The target is the phosphorelay protein from Thalassorhabdomicrobium marinisediminis.

Target sequence: MSALAISDGLAPIRSRFLDLLDARQTAIHADLEFVFAHPERAGPALERIMADLHKIAGTSGTLGFADLGDRARRAEYAIADLLDAPSGPATPVYMLIIDVLEAALDILDPAT

Starting nanobody, numbered sequentially along the chain: EVQLVESGGGLVQAGGSLRLSCVASGIFFGPLFTAWYRQPPGNERDWVATIFEVREYYADSVKGRFTVSRDNAKNTLYLQMNSLEPEDTATYYCWDYKNMIWGQGTLVTVSS

This is the structural model for those sequences.
Amino acid sequence: MSALAISDGLAPIRSRFLDLLDARQTAIHADLEFVFAHPERAGPALERIMADLHKIAGTSGTLGFADLGDRARRAEYAIADLLDAPSGPATPVYMLIIDVLEAALDILDPAT
Amino acid sequence: EVQLVESGGGLVQAGGSLRLSCVASGIFFGPLFTAWYRQPPGNERDWVATIFEVREYYADSVKGRFTVSRDNAKNTLYLQMNSLEPEDTATYYCWDYKNMIWGQGTLVTVSS
């Protein structure tokens, strides 16, 4: 029996994860647009982004998306650090969030 | 040293179109992570659009009317502005997130 046949037992969970990933990346995209437009009022939007990143990070590794999960965790921690010490530069944090969105969209729409 | 130079601004009647260019010089970059901002007369600088790789982000006030794009071979960022309104009157700046530098700006005046 191949390792692929054994892993098929996770297909329904992976399918649900991908549906949620699509919704989460859409929400993160919208909140990031708000952050770009209103950096002085970005805190609540960054907190929402952080919560979605936490959910992505928590399930990606066991479903075969470890790279996405690692990116999400790095971005989550970077947002937390920015919110705790706002004097730090925000641009590296924005780049980490965008890296997650790029990775998510590559998973959701790799050819189309 | 890195430098951004905007061009393409001018006077245009409401309903018209303009295309702005932002040329990066001084060093070669990898993929640009860049944005357009605008500063209306007497007001603060407002975010217009951001591009990373091929992902595009827009302020609500310009969605459907403005398109950001880039030509990596020319180190050039573009902003196509259609259906211009008097409220679009501003000095338009490009911003490079990687090097954290602004261009000098190009003035767009939309007459009613």

All structures and binding effects here are computed rather than measured, so they may be mistaken.

Quick sanity check on swapping the binder's Y to E at position 97: gain, loss, or wash?

Prediction: Loss. In the parent, the best design so far, this CDR3 tyrosine rests against target F36. The variant has no reliable modelled placement, so its new contacts are unknown. A charged carboxylate is probably a poor substitute for a ring beside phenylalanine.

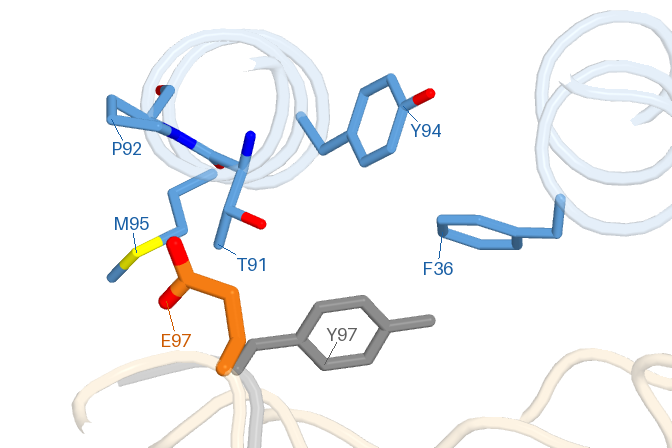
Y to E at position 97, overlaid on the parent's pose near target F36 and T91, with the old side chain gray, the new one orange and target residues blue. These views use one predicted model apiece and draw its polar contacts as dashes; a bond that most other predictions lack is treated as absent in the text.

Is binding worse or better with R to P at position 55?

Prediction: Worse. The binder's R55, in CDR2, lies against target E102, and with proline no clear binding position emerges. Proline has little reach and restricts the backbone, either of which could matter.

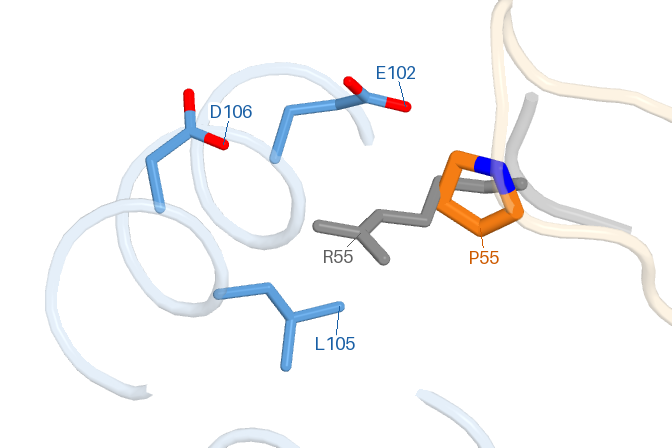
R to P at position 55, overlaid on the parent's pose near target E102, L105 and D106.

Can you tell me whether binding gets worse or better with T to P at position 50 plus Y to R at position 58?

Prediction: Worse, most likely. In the parent's CDR2, T50 touches target F36 and Y58 makes a backbone hydrogen bond to target E33. The variant's placement is uncertain. Proline may distort the strand, but neither swap can be singled out.

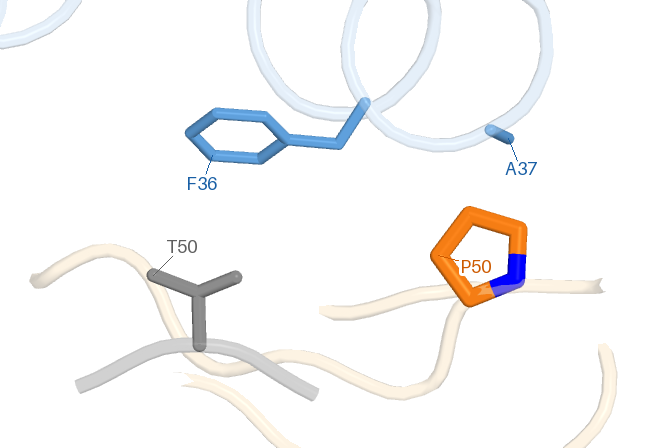
T to P at position 50, overlaid on the parent's pose near target F36 and A37.

Does pairing R to N at position 55 with Y to H at position 58 favour or disfavour binding?

Prediction: It disfavours binding. The parent uses these positions to meet target E102 and E33, while the variant finds no convincing fit. Histidine could in principle keep the backbone bond, so the contacts leave the cause open.

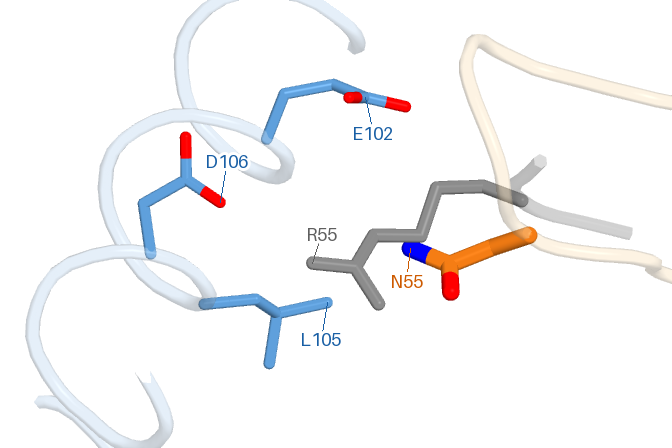
R to N at position 55, overlaid on the parent's pose near target E102, L105 and D106.

Would you expect R to Q at position 55 to destabilise the complex?

Prediction: Yes, the complex is likely destabilised. Arginine's contact with target E102 gives way to an uncertain arrangement. Glutamine gives up the positive charge and offers little nonpolar surface in exchange, which may explain the result.

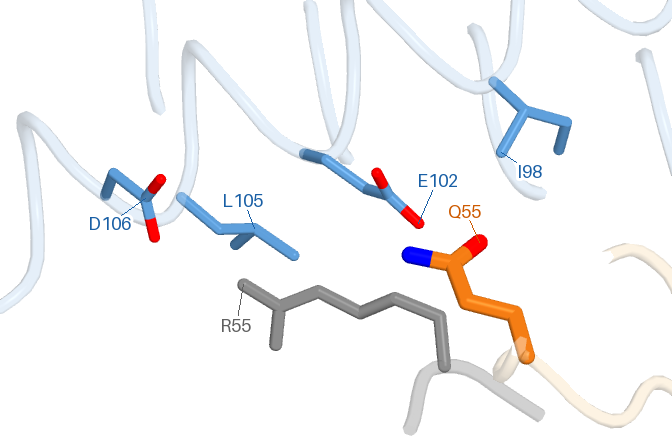
R to Q at position 55, with target I98, E102, L105 and D106.

What is the net effect on binding of F to I at position 33?

Prediction: A net loss. The binder's F33, in CDR1, sits against target M95 and I98, and the isoleucine variant cannot be placed reliably. Both side chains are hydrophobic, which suggests that the ring's size and flat shape matter too.

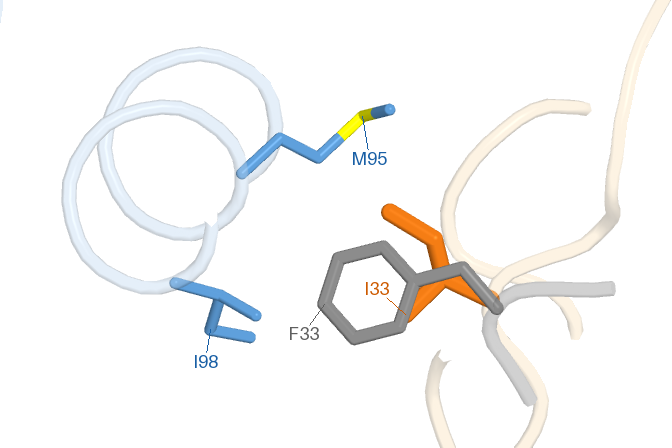
F to I at position 33, overlaid on the parent's pose near target M95 and I98.

Gain, loss, or wash for F to R at position 33 together with Y to R at position 57?

Prediction: Loss. Binder F33 meets target M95 and I98, while Y57 in CDR2 covers target H29, E33 and F36. With both rings gone, the modelled complex is ill defined. Two charges probably suit this largely nonpolar surface poorly.

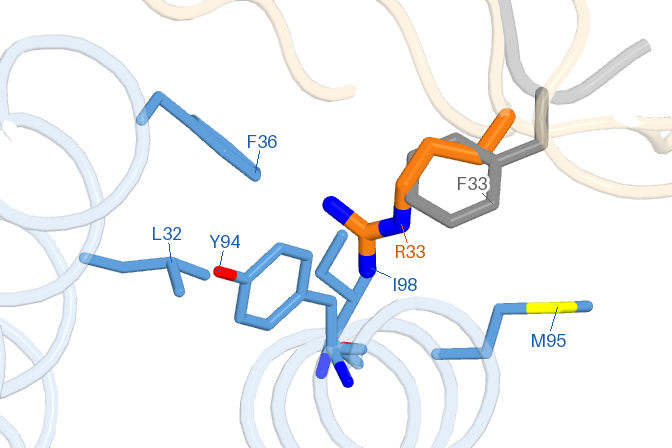
F to R at position 33, overlaid on the parent's pose near target F36, M95 and I98.

Is binding worse or better with Y to T at position 57 and Y to L at position 58?

Prediction: Worse. The parent's two tyrosines lie along target H29, E33 and F36, and no dependable fit appears without them. Threonine probably covers too little of that stretch, though leucine may also contribute.

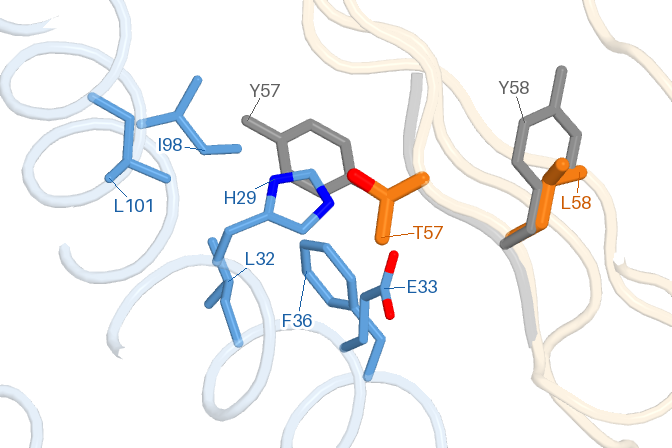
Y to T at position 57 and Y to L at position 58, overlaid on the parent's pose near target H29, E33 and F36.

Can you tell me which way binding goes with Y to S at position 57 and Y to R at position 58?

Prediction: Worse, most likely. The same contacts are at stake, and the binder's position is again unresolved. Arginine might seem a natural partner for target E33, but any benefit it brings is not enough when the neighbouring ring shrinks to serine.

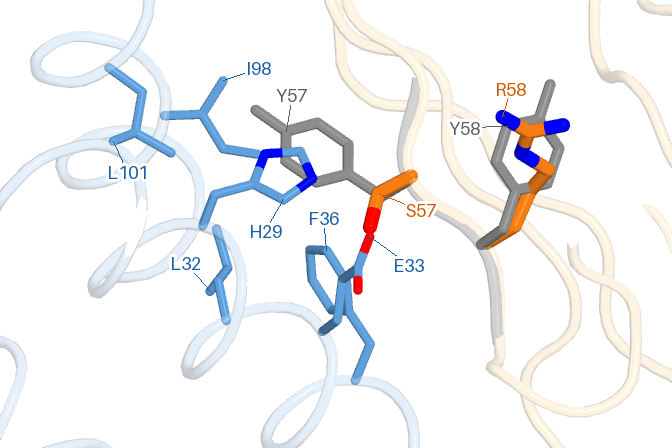
Y to S at position 57 and Y to R at position 58, overlaid on the parent's pose near target H29, E33 and F36.

Do F to I at position 33 and Y to D at position 97 together favour or disfavour binding?

Prediction: They disfavour it. The swaps remove the rings that meet target M95, I98 and F36, leaving no trustworthy placement. The isoleucine already fares worse alone, so the aspartate's share is unknown.

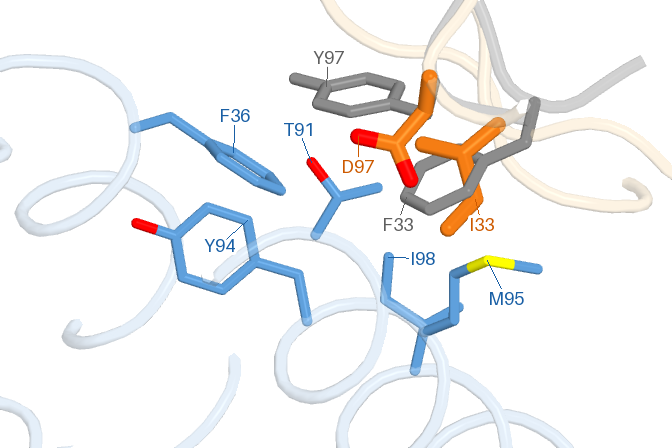
F to I at position 33 and Y to D at position 97, overlaid on the parent's pose near target F36, M95 and I98.

Would you expect R to L at position 55 to destabilise the complex?

Prediction: No, the complex is likely much more stable. Where arginine lay against target E102, leucine nestles against target H29, I98 and L101. Binder Y57 also gains a hydrogen bond to target H29, and binder K98 now touches target M95. Leucine seems to have the length and nonpolar character to use a hydrophobic patch that proline and the polar side chains do not. This variant becomes the parent.

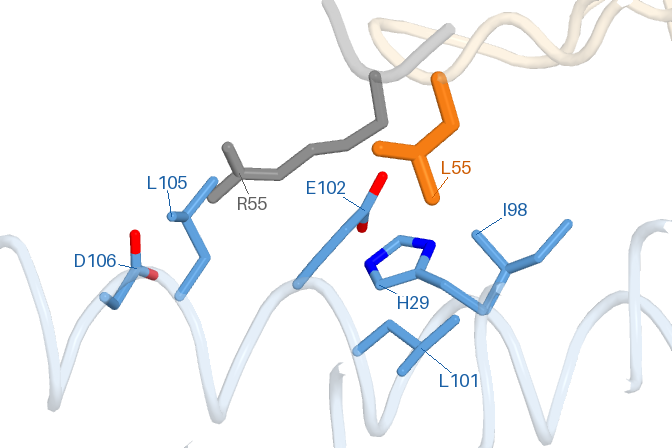
R to L at position 55, with target H29, I98, L101 and E102.

What is the net effect on binding of Y to K at position 57?

Prediction: A large net loss. In the new parent, Y57 hydrogen bonds to target H29 and also presses against target L32, E33 and F36. The lysine variant has no well-defined fit. A thin, flexible chain probably cannot replace the broad ring, even with an acid nearby.

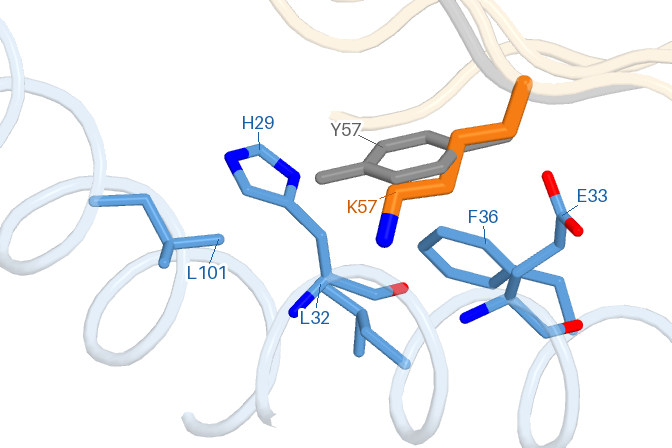
Y to K at position 57, overlaid on the parent's pose near target H29, L32, E33 and F36.

Quick check on F to D at position 52: gain, loss, or wash?

Prediction: A large loss. The binder's F52, in CDR2, rests on target M95 and I98, and aspartate leaves the docking uncertain. Burying a small charged group against these greasy side chains would likely cost hydration and return little packing.

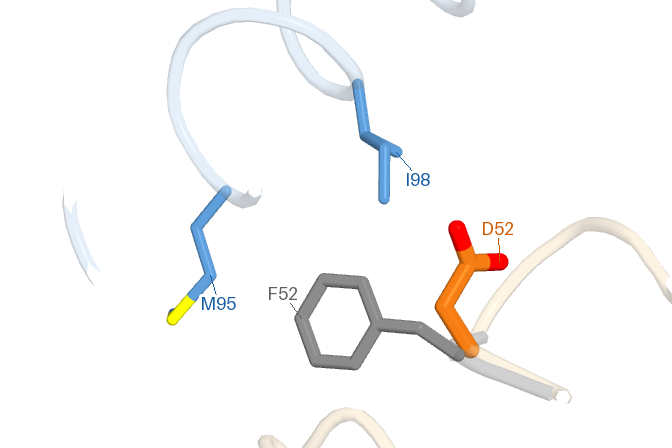
F to D at position 52, overlaid on the parent's pose near target M95 and I98.

Is binding worse or better with F to L at position 33 and L to V at position 55?

Prediction: Much worse. Binder F33 now spans target F36, T91, Y94 and M95, while L55 reaches target H29, I98 and L101. The variant yields no credible arrangement. Both replacements are hydrophobic but smaller, so lost reach is a plausible cause at either site.

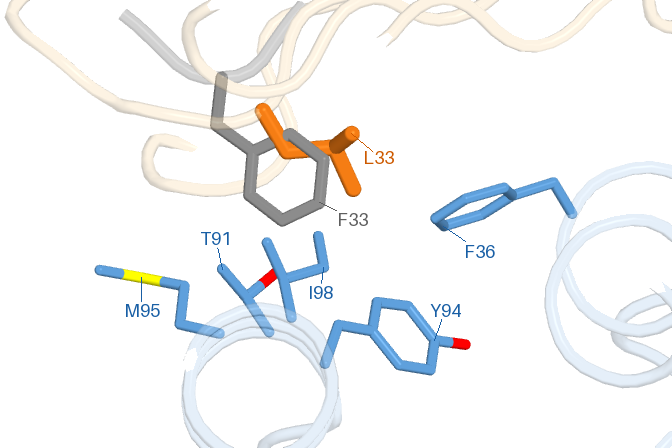
F to L at position 33, overlaid on the parent's pose near target F36, T91, Y94 and M95.

Can you tell me whether binding gets worse or better with F to Y at position 52 and V to R at position 54?

Prediction: Much better, most likely. Tyrosine keeps phenylalanine's contacts with target M95 and I98. Further along CDR2, valine only grazed target E102, whereas arginine forms salt bridges with target E102 and D106, lies against target L105, and makes hydrogen bonds with E102 that involve both backbones.

Nearby contacts shift too. Binder E56 gains a backbone hydrogen bond to target H29, while Y57 loses its own bond to that histidine and picks up target I98. Binder L55 leaves target H29 and I98 but stays on L101. The new charge pairing is an appealing explanation, though neither swap is tested alone. Both carry forward into the new parent.

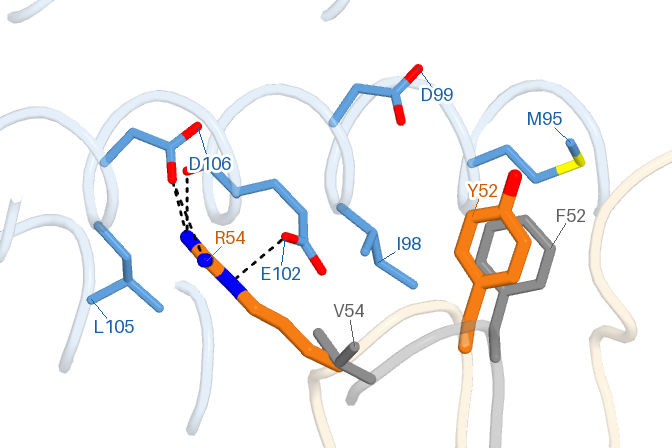
V to R at position 54 and F to Y at position 52, with target M95, I98, E102, L105 and D106.

Does combining Y to E at position 97 with M to K at position 100 favour or disfavour binding?

Prediction: It strongly disfavours binding. Binder Y97 touches target F36 and T91, with a backbone hydrogen bond to the latter. Glutamate still touches and bonds to T91 but loses F36, and binder K98 slips off target M95. Position 100, also in CDR3, makes no lasting target contact in either form.

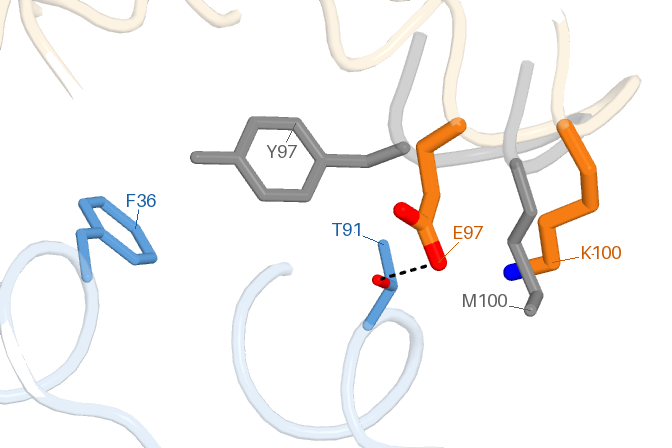
Y to E at position 97 and M to K at position 100, with target F36 and T91.

Would you expect T to W at position 50 plus Y to F at position 57 to destabilise the complex?

Prediction: Yes, it is likely destabilised. Phenylalanine keeps tyrosine's partners, tryptophan adds target I98 to threonine's contact with F36, and binder R54 gains a hydrogen bond to target T112. However, binder F33 loses target F36, T91 and Y94. The bulky tryptophan may crowd it out, although the missing hydroxyl at position 57 could also matter.

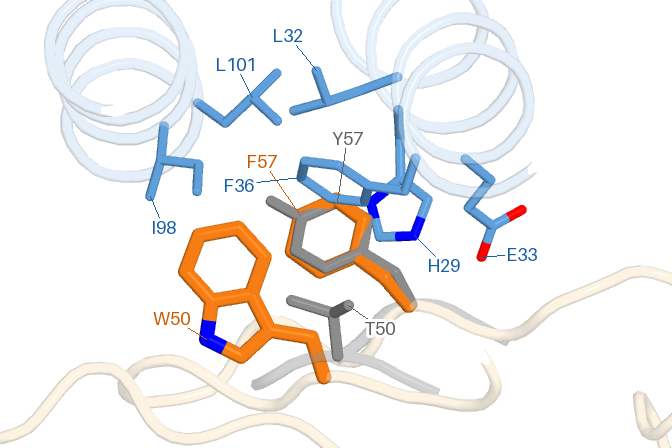
Y to F at position 57 and T to W at position 50, with target H29, L32, F36 and I98.

What is the net effect on binding of Y to E at position 97 alone in this parent?

Prediction: A large net loss. Glutamate again holds target T91 but gives up F36. Binder F33 also loses target Y94, and binder K98 loses target M95. This swap is enough without the lysine at position 100, suggesting that the ring both covers F36 and steadies its neighbours.

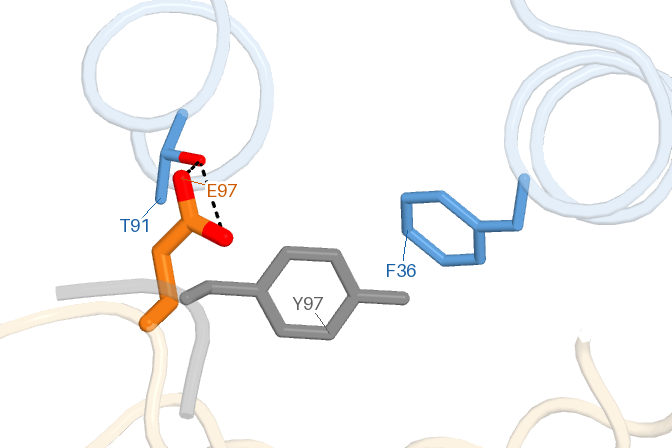
Y to E at position 97, with target F36 and T91.

Gain, loss, or wash for F to G at position 33 with Y to T at position 97?

Prediction: A large loss. Glycine keeps none of phenylalanine's contacts with target F36, T91, Y94, M95 and I98. Threonine touches target T91 but loses F36 and the backbone bond, and binder K98 leaves target M95. Removing both rings probably leaves much of the hydrophobic patch uncovered.

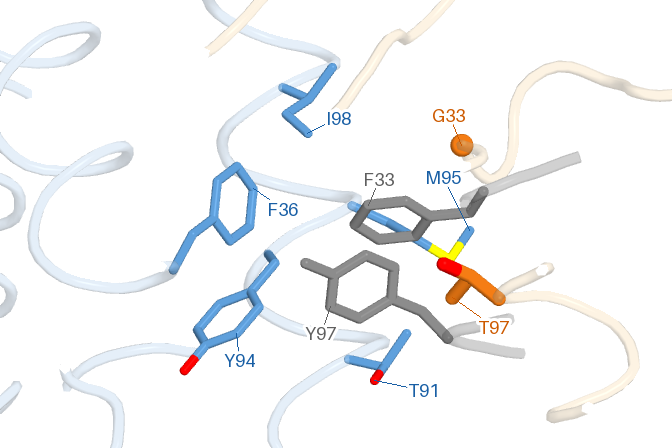
F to G at position 33 and Y to T at position 97, with target F36, T91, Y94, M95 and I98.

The best design overall carries F to Y at position 52, V to R at position 54 and R to L at position 55. It is predicted to bind far better than the start, with a confidently modelled interface.

Final sequence: EVQLVESGGGLVQAGGSLRLSCVASGIFFGPLFTAWYRQPPGNERDWVATIYERLEYYADSVKGRFTVSRDNAKNTLYLQMNSLEPEDTATYYCWDYKNMIWGQGTLVTVSS

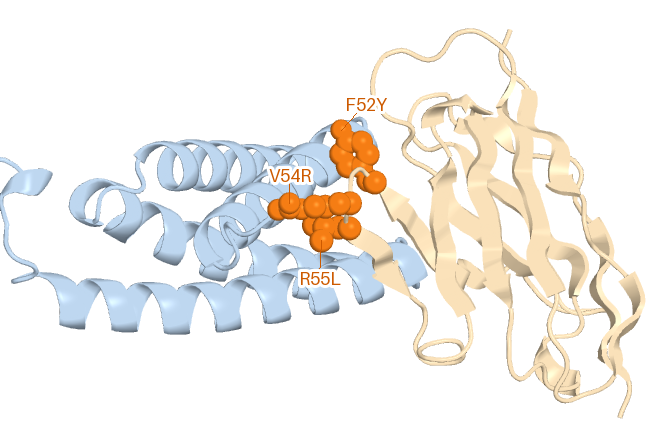
The final complex, with the target pale blue, the binder pale orange and the side chains that differ from the start as orange spheres.

The predictions favour aromatic rings across this target's hydrophobic helical face. Binder F33 covers target F36, Y94, M95 and I98, and a ring at position 52 meets M95 and I98. Binder Y57 stretches from target H29 to L101, while Y97 meets target F36 and T91. Leucine at position 55 suits the area around target L101.

Charge appears most useful at the edges, with binder R54 beside target E102 and D106, and binder K63 beside target E33. Framework W47, never varied, adds contact with target E33, F36 and A37, and the backbones of binder E56 and Y58 bond to target H29 and E33.

The predictions argue against shrinking the rings or replacing them with charges, and against proline or a polar side chain at position 55. Threonine remains the safer choice at position 50, where proline and tryptophan each fare worse, though only in paired swaps.